Researcher: The target is a DUF5675 domain-containing protein.

Target sequence: MELVVLRYNLQNDSTNGMLLQKTSMGYDFLCYTLEDEYRATKVKGETMIPYGCYEIKLRKEGGFHNKYSKRFSDIHDGMLHIVNVPNFEYVLIHCGNTDEHTAGCLLVGDNQENNGLISNGFIGKSSQAYKRIYPPILNALQKEEKVFIEYIHIDSFTNN

Starting minibinder: MPPIRVYLAKNEKEFIEYVLSGAKEAESITIEKIGKNYAVVLYYRDGSKAIVIVNEKLLEKHIELLEKLR

In silico complex, binder last:
């Protein structure tokens, strides 16, 4: 399974993107994403992860795992852990509305709010999106299929 | 949920091919800004969509084509 985070707007305090699934015909849209802002040098808790391709593995420990075991008990069998990110630990795909202290985590949602001049990054309908995108990814991982996620800037496709 | 396909136009040839191919069965077409780029959104009767992502320069060059297809 090949996933893509297509970053389309780098803001001062957040990064807006799309989660896509790569297919033989192109890309299928899964949901919107929200991350920390771009920095040329990493600032802990305030920096998006570097561009690149990472593997996703299941993490069956830690605070998010314990919380989601209760919150999503009907579907949950481990957190989606983006592994081997340079200088980052425990980068997870999870629910949330803002990404101010998540240390490079990927938030998912069906509503990407841009309220113009003064908006901090906000992503809405996060639980709805998470419940939809999580089961297919979990199923692939439970079948021992490798799952990759590639972080790309939209301009790398539209402008050379 | 009906499928949504995303096409990333690397050049003018791909942009024209994606738009013309997608427009054949499209019920409506919208143009939306996405960051510094644009999304040409093609809506189909079954509720599915195609999204053709393109830069501003190519969008402006072909705006008359897009208006004829809408």
């Amino acid at each position: 399974m090949e996933l893509v985070v297509l970053r389309y707007n780098l803001q001062n305090d957040s990064t807006n993107g799309m989660l896509l699934q790569k297919t033989s015909m192109g890309y299928d849209f899964l949901c919107y994403t929200l991350e920390d802002e771009y920095r040329a040098t990493k600032v802990k808790g305030e920096t998006m992860i570097p561009y690149g391709c990472y593997e996703i593995k299941l993490r069956k420990e830690g605070g998010f795992h314990n919380k989601y075991s209760k919150r999503f008990s009907d579907i949950h069998d481990g957190m989606l852990h983006i592994v081997n990110v340079p200088n980052f630990e425990y980068v997870l795909i999870h629910c949330g509305n803002t990404d101010e202290h998540t240390a490079g985590c990927l938030l998912v949602g069906d509503n990407q709010e841009n309220n113009g001049l003064i908006s901090n990054g906000f992503i809405g309908k996060s639980s709805q999106a998470y419940k939809r995108i999580y089961p297919p990814i979990l199923n692939a991982l439970q079948k021992e299929e490798k799952v990759f996620i590639e972080y790309i800037h939209i301009d790398s496709f539209t402008n050379n | 949920m009906p499928p949504i396909r995303v096409y990333l136009a690397k050049n003018e040839k791909e942009f024209i091919e994606y738009v013309l191919s997608g427009a054949k069965e499209a019920e409506s077409i919208t143009i939306e800004k996405i960051g510094k780029n644009y999304a040409v959104v093609l809506y189909y009767r079954d509720g599915s969509k195609a999204i053709v992502i393109v830069n501003e320069k190519l969008l402006e060059k072909h705006i008359e084509l897009l208006e004829k297809l809408r």

All structures and binding outcomes here are predictions from modelled complexes, not measurements.

How does K36N/I63M fare?

Modeller: It outperforms the start in silico and becomes the incumbent. In a binder loop, Lys36 only grazes target Tyr8, whereas Asn36 hydrogen-bonds through its backbone to target Asn160, which binder Asn55 now also touches. Binder position 63, in helix 2, has no steady contact either way, so the loop is the likelier contributor, though neither mutation is tested alone.

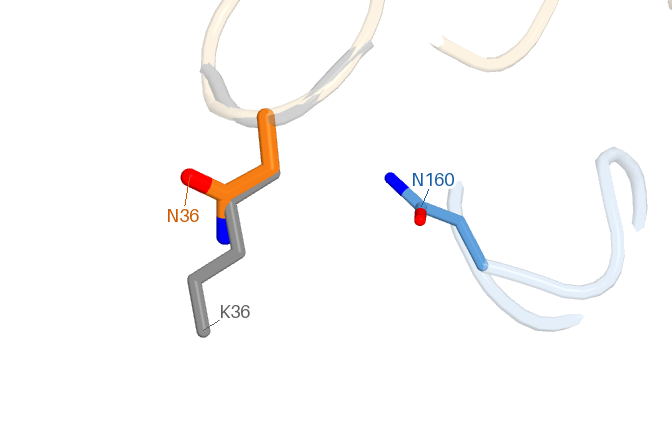
K36N beside target Asn160, with the old side chain gray, the new one orange and target residues blue. Here and below, any dashes link polar atoms that lie close in one sampled model; the text goes by what most predictions agree on, which may be fewer bonds.

Researcher: Building on that, what about A9L/I53Q?

Modeller: The calculation strongly disfavors it and finds no reliable binding arrangement. Binder Ala9, in a loop, only brushes the target, but Ile53 in strand 4 rests against target Ile154. A polar glutamine may suit that hydrophobic neighbour poorly, though the leucine could share the blame.

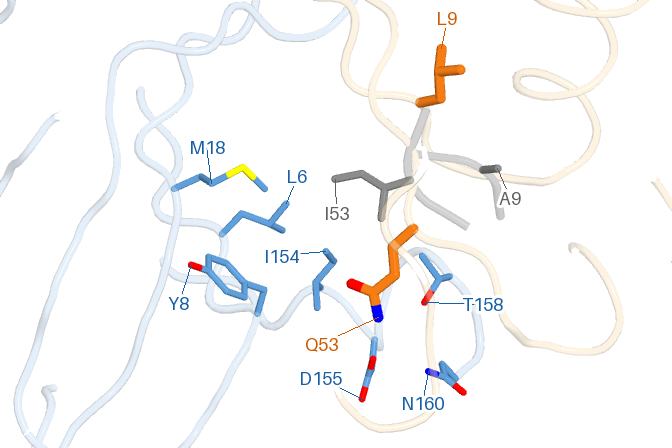
I53Q and A9L laid onto the earlier pose, near target Met18, Ile154 and Thr158.

Researcher: And V6L/N37L/N55H?

Modeller: It underperforms badly in silico, leaving the placement uncertain. In the incumbent, Val6 of strand 1 meets target Leu20, Asn37 of strand 3 hydrogen-bonds to target Asp155, Thr158 and Asn160, and loop Asn55 bonds to the backbone of target Thr158. Leucine's side chain cannot replace Asn37's hydrogen bonds, which is one plausible cause.

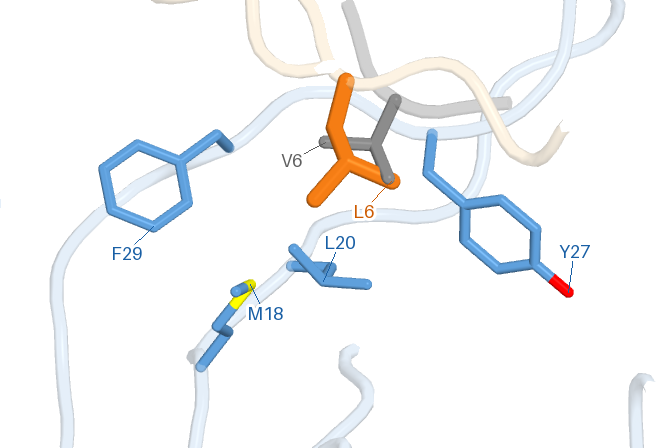
V6L among target Met18, Leu20, Tyr27 and Phe29.

Researcher: What happens with L8D/A9L?

Modeller: This is heavily disfavored by the calculation, with no dependable complex. Binder Leu8, in strand 1, normally nestles among target Leu6, Tyr27 and Phe157. Burying a charged aspartate there would probably be costly, although A9L accompanies it.

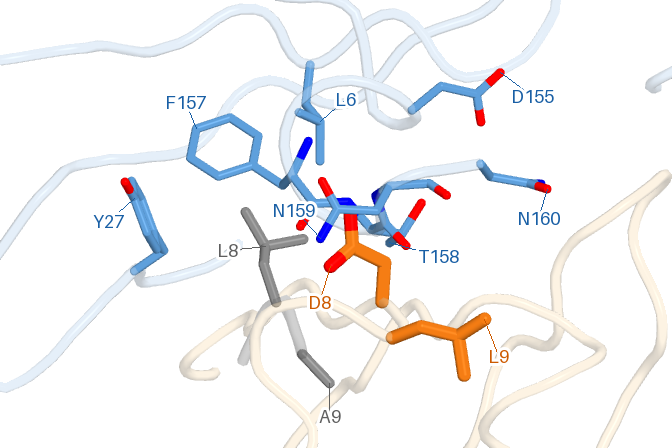
L8D and A9L laid onto the earlier pose, near target Leu6, Tyr27, Phe157 and Thr158.

Researcher: How about R5I/L8M/A9P?

Modeller: It underperforms the incumbent in silico. Binder Met8 keeps leucine's partners, while positions 5, in strand 1, and 9 remain peripheral. Binder Met1 gains target Phe29, but Lys10 loses target Phe157 and Asn159, and Asn36 loses its bond to target Asn160. Proline's restricted backbone may distort the loop carrying Lys10.

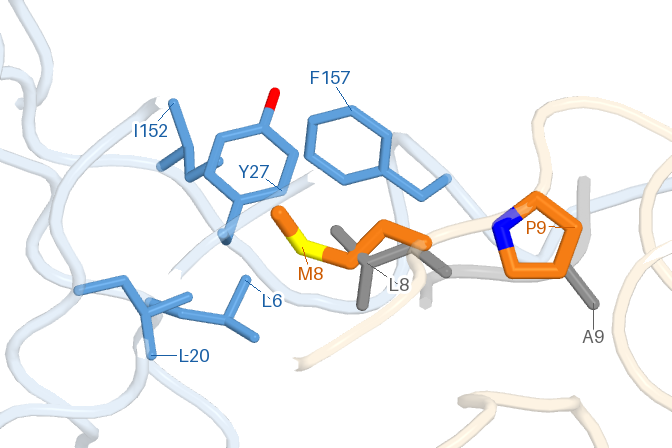
L8M and A9P near target Leu6, Tyr27 and Phe157.

Researcher: What does G35F/N55Q do?

Modeller: The calculation disfavors it. Replacing the binder's loop glycine with phenylalanine builds contacts with target Tyr8, Asn9 and His153, and binder Gln55 retains the bond to target Thr158. However, binder Leu8, Lys10 and Ile34 lose target Leu6, Asn159 and Met18, respectively. Accommodating the ring may compromise the fit elsewhere.

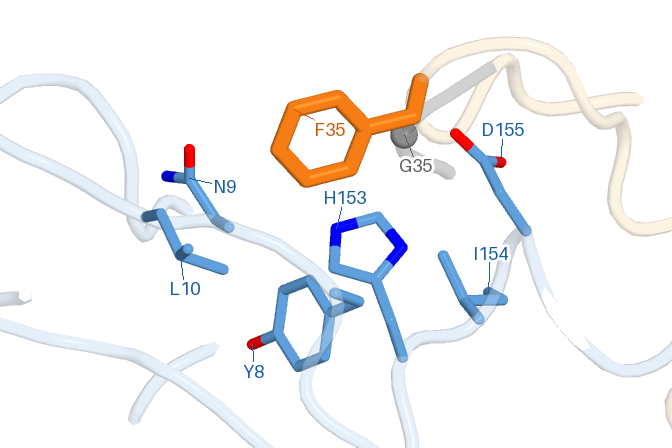
G35F near target Tyr8, Asn9 and His153, with the old binder laid onto the new pose.

Researcher: And M1L/A9N?

Modeller: It falls far behind in silico, and no convincing complex emerges. The binder's terminal Met1 lies against target Arg132 in the incumbent, while Ala9 skims target Phe157 and Thr158. These modest contacts do not explain so large a drop.

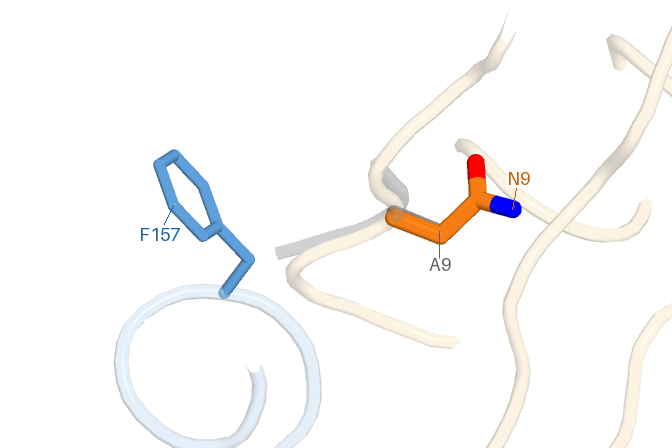
A9N beside target Phe157.

Researcher: What comes of V6P/A9L/I34L?

Modeller: The calculation strongly disfavors it and cannot place the binder reliably. Binder Val6 pairs backbone to backbone with target Tyr27. Proline lacks an amide hydrogen and fits strands poorly, so it probably disrupts that pairing. Reshaping binder Ile34, which meets target Tyr8 and Met18 from strand 2, could also contribute, as could A9L.

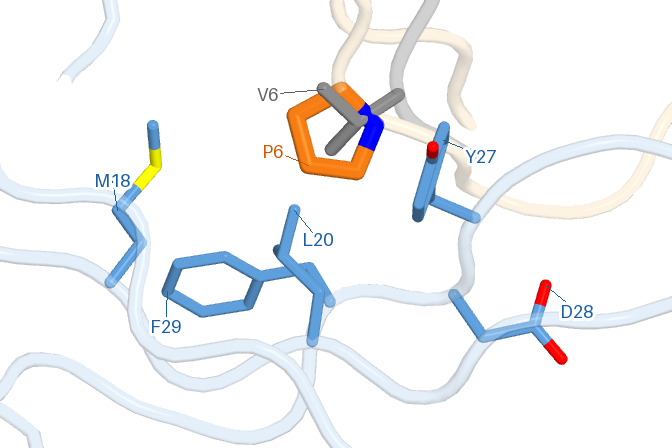
V6P laid onto the earlier pose, near target Leu20, Tyr27 and Phe29.

Researcher: How does R5K/L8F/I53Y compare?

Modeller: In silico, it underperforms. Each new binder side chain gains something: Lys5 forms a salt bridge with target Asp28, Phe8 adds target Leu20, and Tyr53 adds target Met18. Meanwhile binder Ile34 loses Met18, and hydrogen bonds to target Asn159 and Asn160 disappear. The larger rings may make local contacts at the expense of the overall fit.

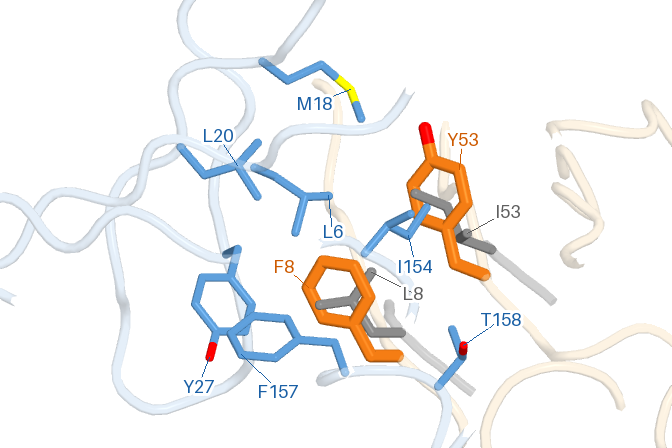
L8F and I53Y among target Leu6, Met18, Leu20, Tyr27, Ile154 and Phe157.

Researcher: What about A9L/I53F?

Modeller: It is disfavored by the calculation. Binder Phe53 reaches target Leu6 and Met18 as well as Ile154, but binder Ile34 loses Met18, and Lys10 parts from target Phe157 and Asn159. Leu9 stays marginal. Since this complex still forms in the model, A9L does not invariably abolish the arrangement.

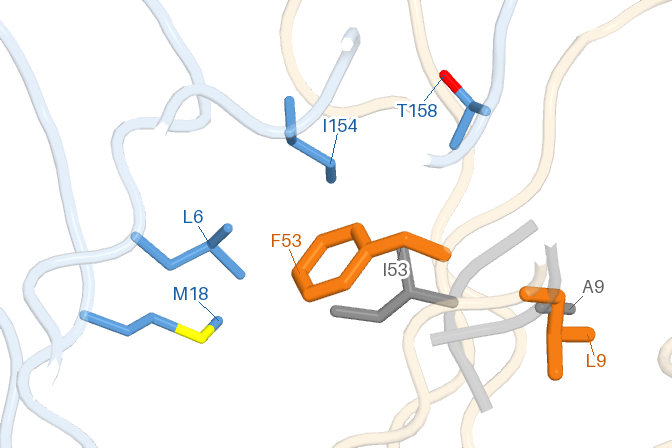
I53F and A9L near target Leu6, Met18, Ile154 and Thr158.

Researcher: And I4E/K10H?

Modeller: It underperforms severely in silico, with no trustworthy placement. Binder Ile4, in strand 1, both pairs with the backbone of target Phe29 and leans against that residue. Glutamate is probably a poor substitute beside an aromatic ring. The other mutation replaces binder Lys10, which engages target Phe157 and Asn159, so the effects cannot be separated.

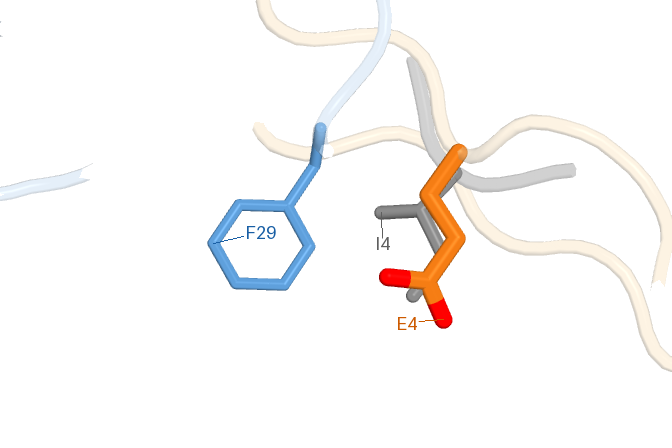
I4E beside target Phe29.

Researcher: What is the result for R5F/Y7F?

Modeller: The calculation disfavors it by a wide margin and settles on no clear complex. In the binder's first strand, Arg5 only brushes target Tyr27 and Asp28, and Tyr7 hardly reaches target Met25. Losing a positive charge near Asp28 might matter, but the contacts offer little explanation.

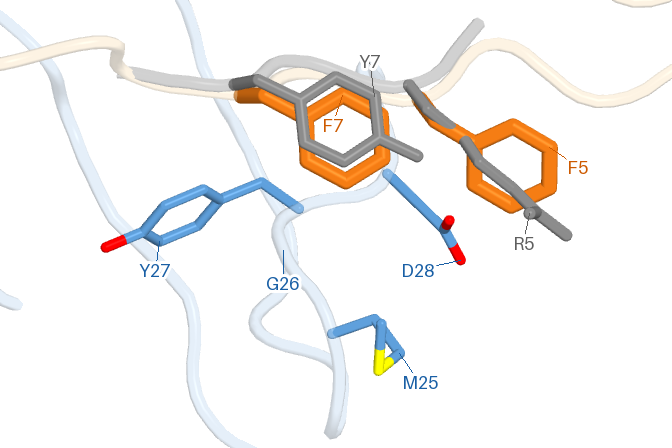
R5F and Y7F near target Met25, Gly26, Tyr27 and Asp28.

Researcher: How about Y7W/K10I?

Modeller: This too underperforms sharply in silico, without a credible binding mode. Tryptophan adds bulk near target Met25, while a branched isoleucine might disturb the binder loop whose backbone bonds to target Asn159. Both explanations are tentative.

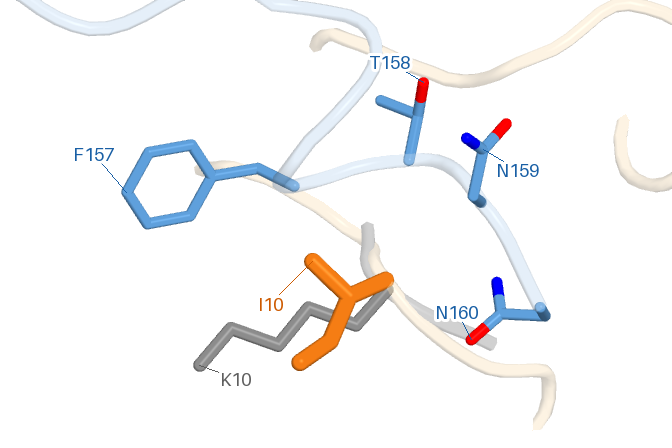
K10I near target Phe157, Thr158, Asn159 and Asn160.

Researcher: What does R5K/N37S do?

Modeller: It is favored by the calculation and becomes the incumbent. Binder Lys5 forms a salt bridge with target Asp28, which arginine only grazed. The smaller Ser37 keeps hydrogen bonds to target Asp155 and Thr158, though not Asn160. Binder Tyr7 now lies against target Met25 and Gly26, and Ile34 trades target Met18 for Ile154. The salt bridge may help, but it also appears in the disfavored R5K/L8F/I53Y, so it guarantees nothing.

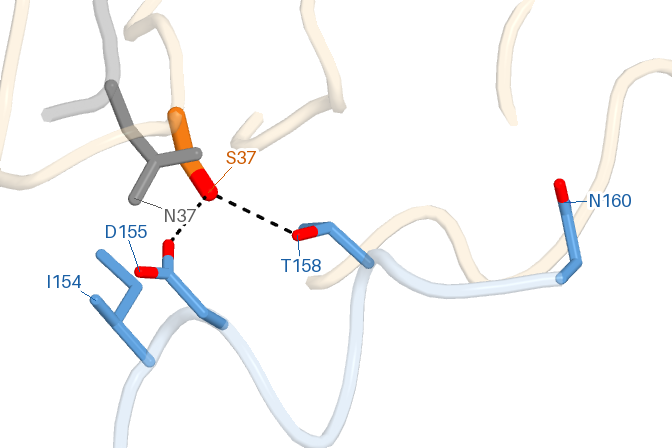
N37S near target Ile154, Asp155, Thr158 and Asn160.

Researcher: From there, what about A9I/I34K?

Modeller: It greatly underperforms the new incumbent in silico. Binder Lys34 keeps target Tyr8 but loses Ile154, and binder Ile9 remains peripheral. Despite gains elsewhere, including a backbone bond from binder Gly35 to target Tyr8, binder Tyr7 leaves target Met25 and Gly26. A charge at position 34 plausibly suits this hydrophobic patch poorly.

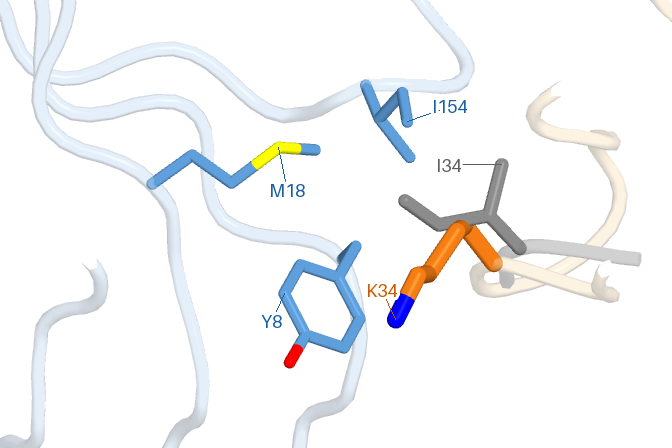
I34K among target Tyr8, Met18 and Ile154.

Researcher: And Y7F/S21M?

Modeller: The calculation favors it, so both mutations carry forward. In the binder's first helix, Ser21 has no steady contact, whereas the longer, nonpolar Met21 reaches target Met25. Binder Phe7 keeps tyrosine's partners, suggesting a small hydrophobic cluster around Met25. Binder Lys5 lies less closely against target Asp28 but adds hydrogen bonds to target Thr23 and the Met25 backbone.

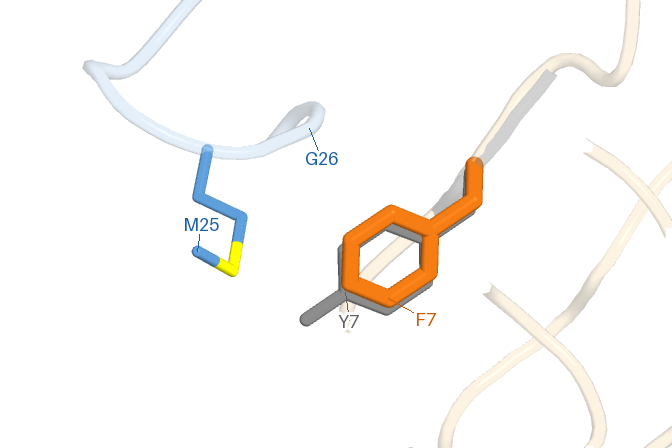
Y7F beside target Met25 and Gly26.

Researcher: How does F7Y/G35S/N36K fare?

Modeller: It outperforms the incumbent in silico and replaces it. Two mutations restore starting residues, with binder Tyr7 still meeting target Met25 and Gly26. Binder Ser35 adds a hydrogen bond to target Asp155, and Lys36 replaces Asn36's bond to that aspartate with a backbone bond and close contact. Binder Ala9, Lys10 and Ser37 gain bonds to target Thr158, Asn159 and Ile154, respectively, while binder Ser37 and Asn55 lose theirs to Thr158. The network around Asp155 may explain the gain, but no mutation is isolated.

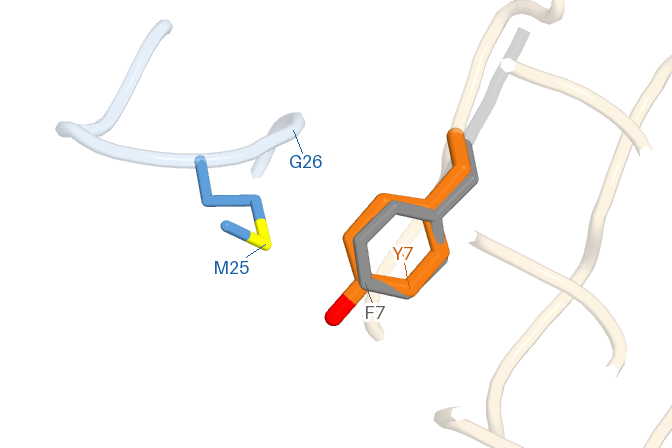
F7Y beside target Met25 and Gly26.

Researcher: What about K10M/I53V?

Modeller: It roughly ties in silico, and the incumbent stays. Binder Met10 exchanges a backbone bond to target Asn159 for contact with target Phe157, while the shorter Val53 keeps target Ile154 but loses Phe157. Binder Ala9 and Ser37 also lose their newly gained bonds. Methionine's hydrophobic contact may offset those losses.

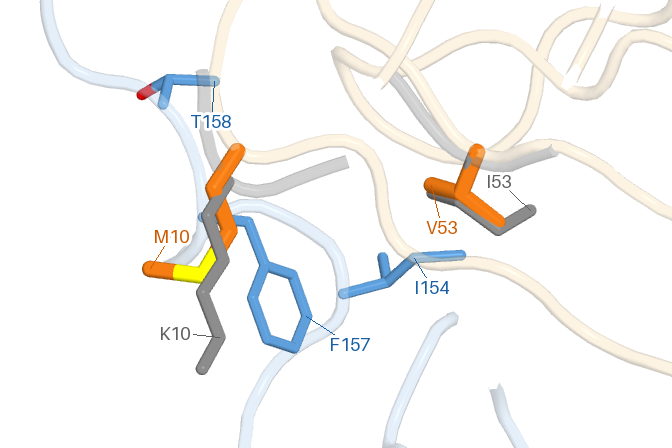
K10M and I53V near target Ile154, Phe157 and Thr158.

Researcher: And V6A/I53L?

Modeller: It is strongly disfavored by the calculation. Binder Ala6 retains backbone pairing with target Tyr27 but no longer reaches Leu20, and binder Leu53 keeps target Phe157 but loses Ile154. The binder shifts, losing Lys5's hydrogen bonds and Tyr7's contact with target Met25. Side-chain size and shape seem to matter here beyond hydrophobicity alone.

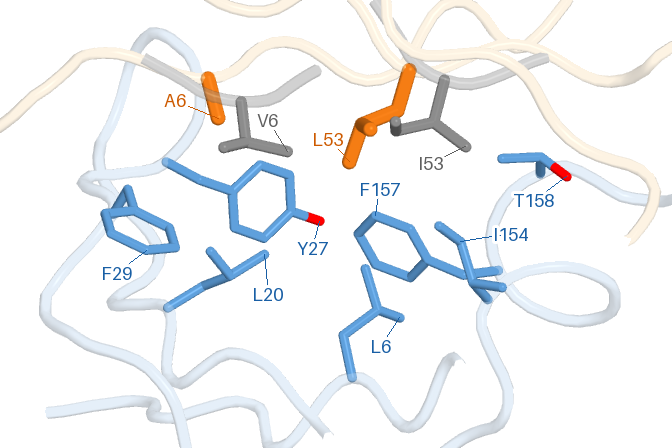
V6A and I53L near target Leu20, Tyr27, Ile154 and Phe157.

Researcher: Which design is best overall?

Modeller: The incumbent produced by F7Y/G35S/N36K, which far outperforms the start in silico and has a confidently predicted interface. After the reversions, its net mutations are R5K/S21M/G35S/N37S/I63M.

Final sequence: MPPIKVYLAKNEKEFIEYVLMGAKEAESITIEKISKSYAVVLYYRDGSKAIVIVNEKLLEKHMELLEKLR

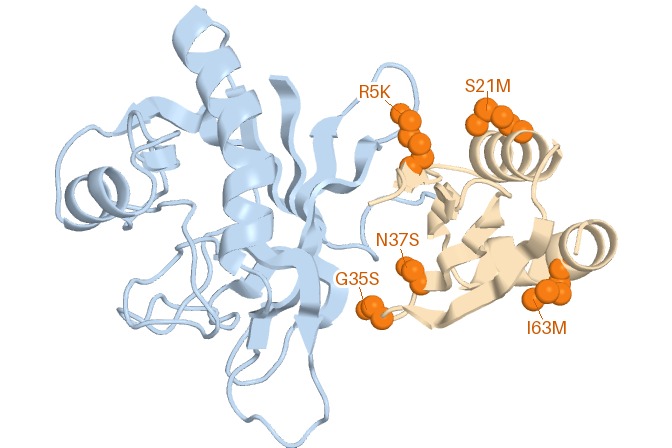
The final complex, with the target pale blue, the binder pale orange and side chains that differ from the start as orange spheres.

Researcher: What does this target want from a binder?

Modeller: The predictions favor a binder strand that pairs with the backbone of target Tyr27 and Phe29 and presents aliphatic side chains: Ile4 to target Phe29, Val6 to target Leu20, and Leu8 to target Tyr27 and Phe157. Binder Ile34 and Ile53 extend that hydrophobic surface over target Tyr8, Ile154 and Phe157.

Around this core, they favor binder Lys5 beside target Asp28, with Tyr7 or Phe7 and Met21 against target Met25. Small polar serines at binder positions 35 and 37 engage target Asp155, while the backbone at binder positions 9 and 10 bonds to target Thr158 and Asn159.

The calculation disfavors designs that put charged or polar residues at binder positions 4, 8, 34 or 53, replace Val6, enlarge Ala9, or add aromatic rings at 8, 35 or 53, even when those rings make extra contacts. Because the mutations always come in groups, each of these preferences remains an inference.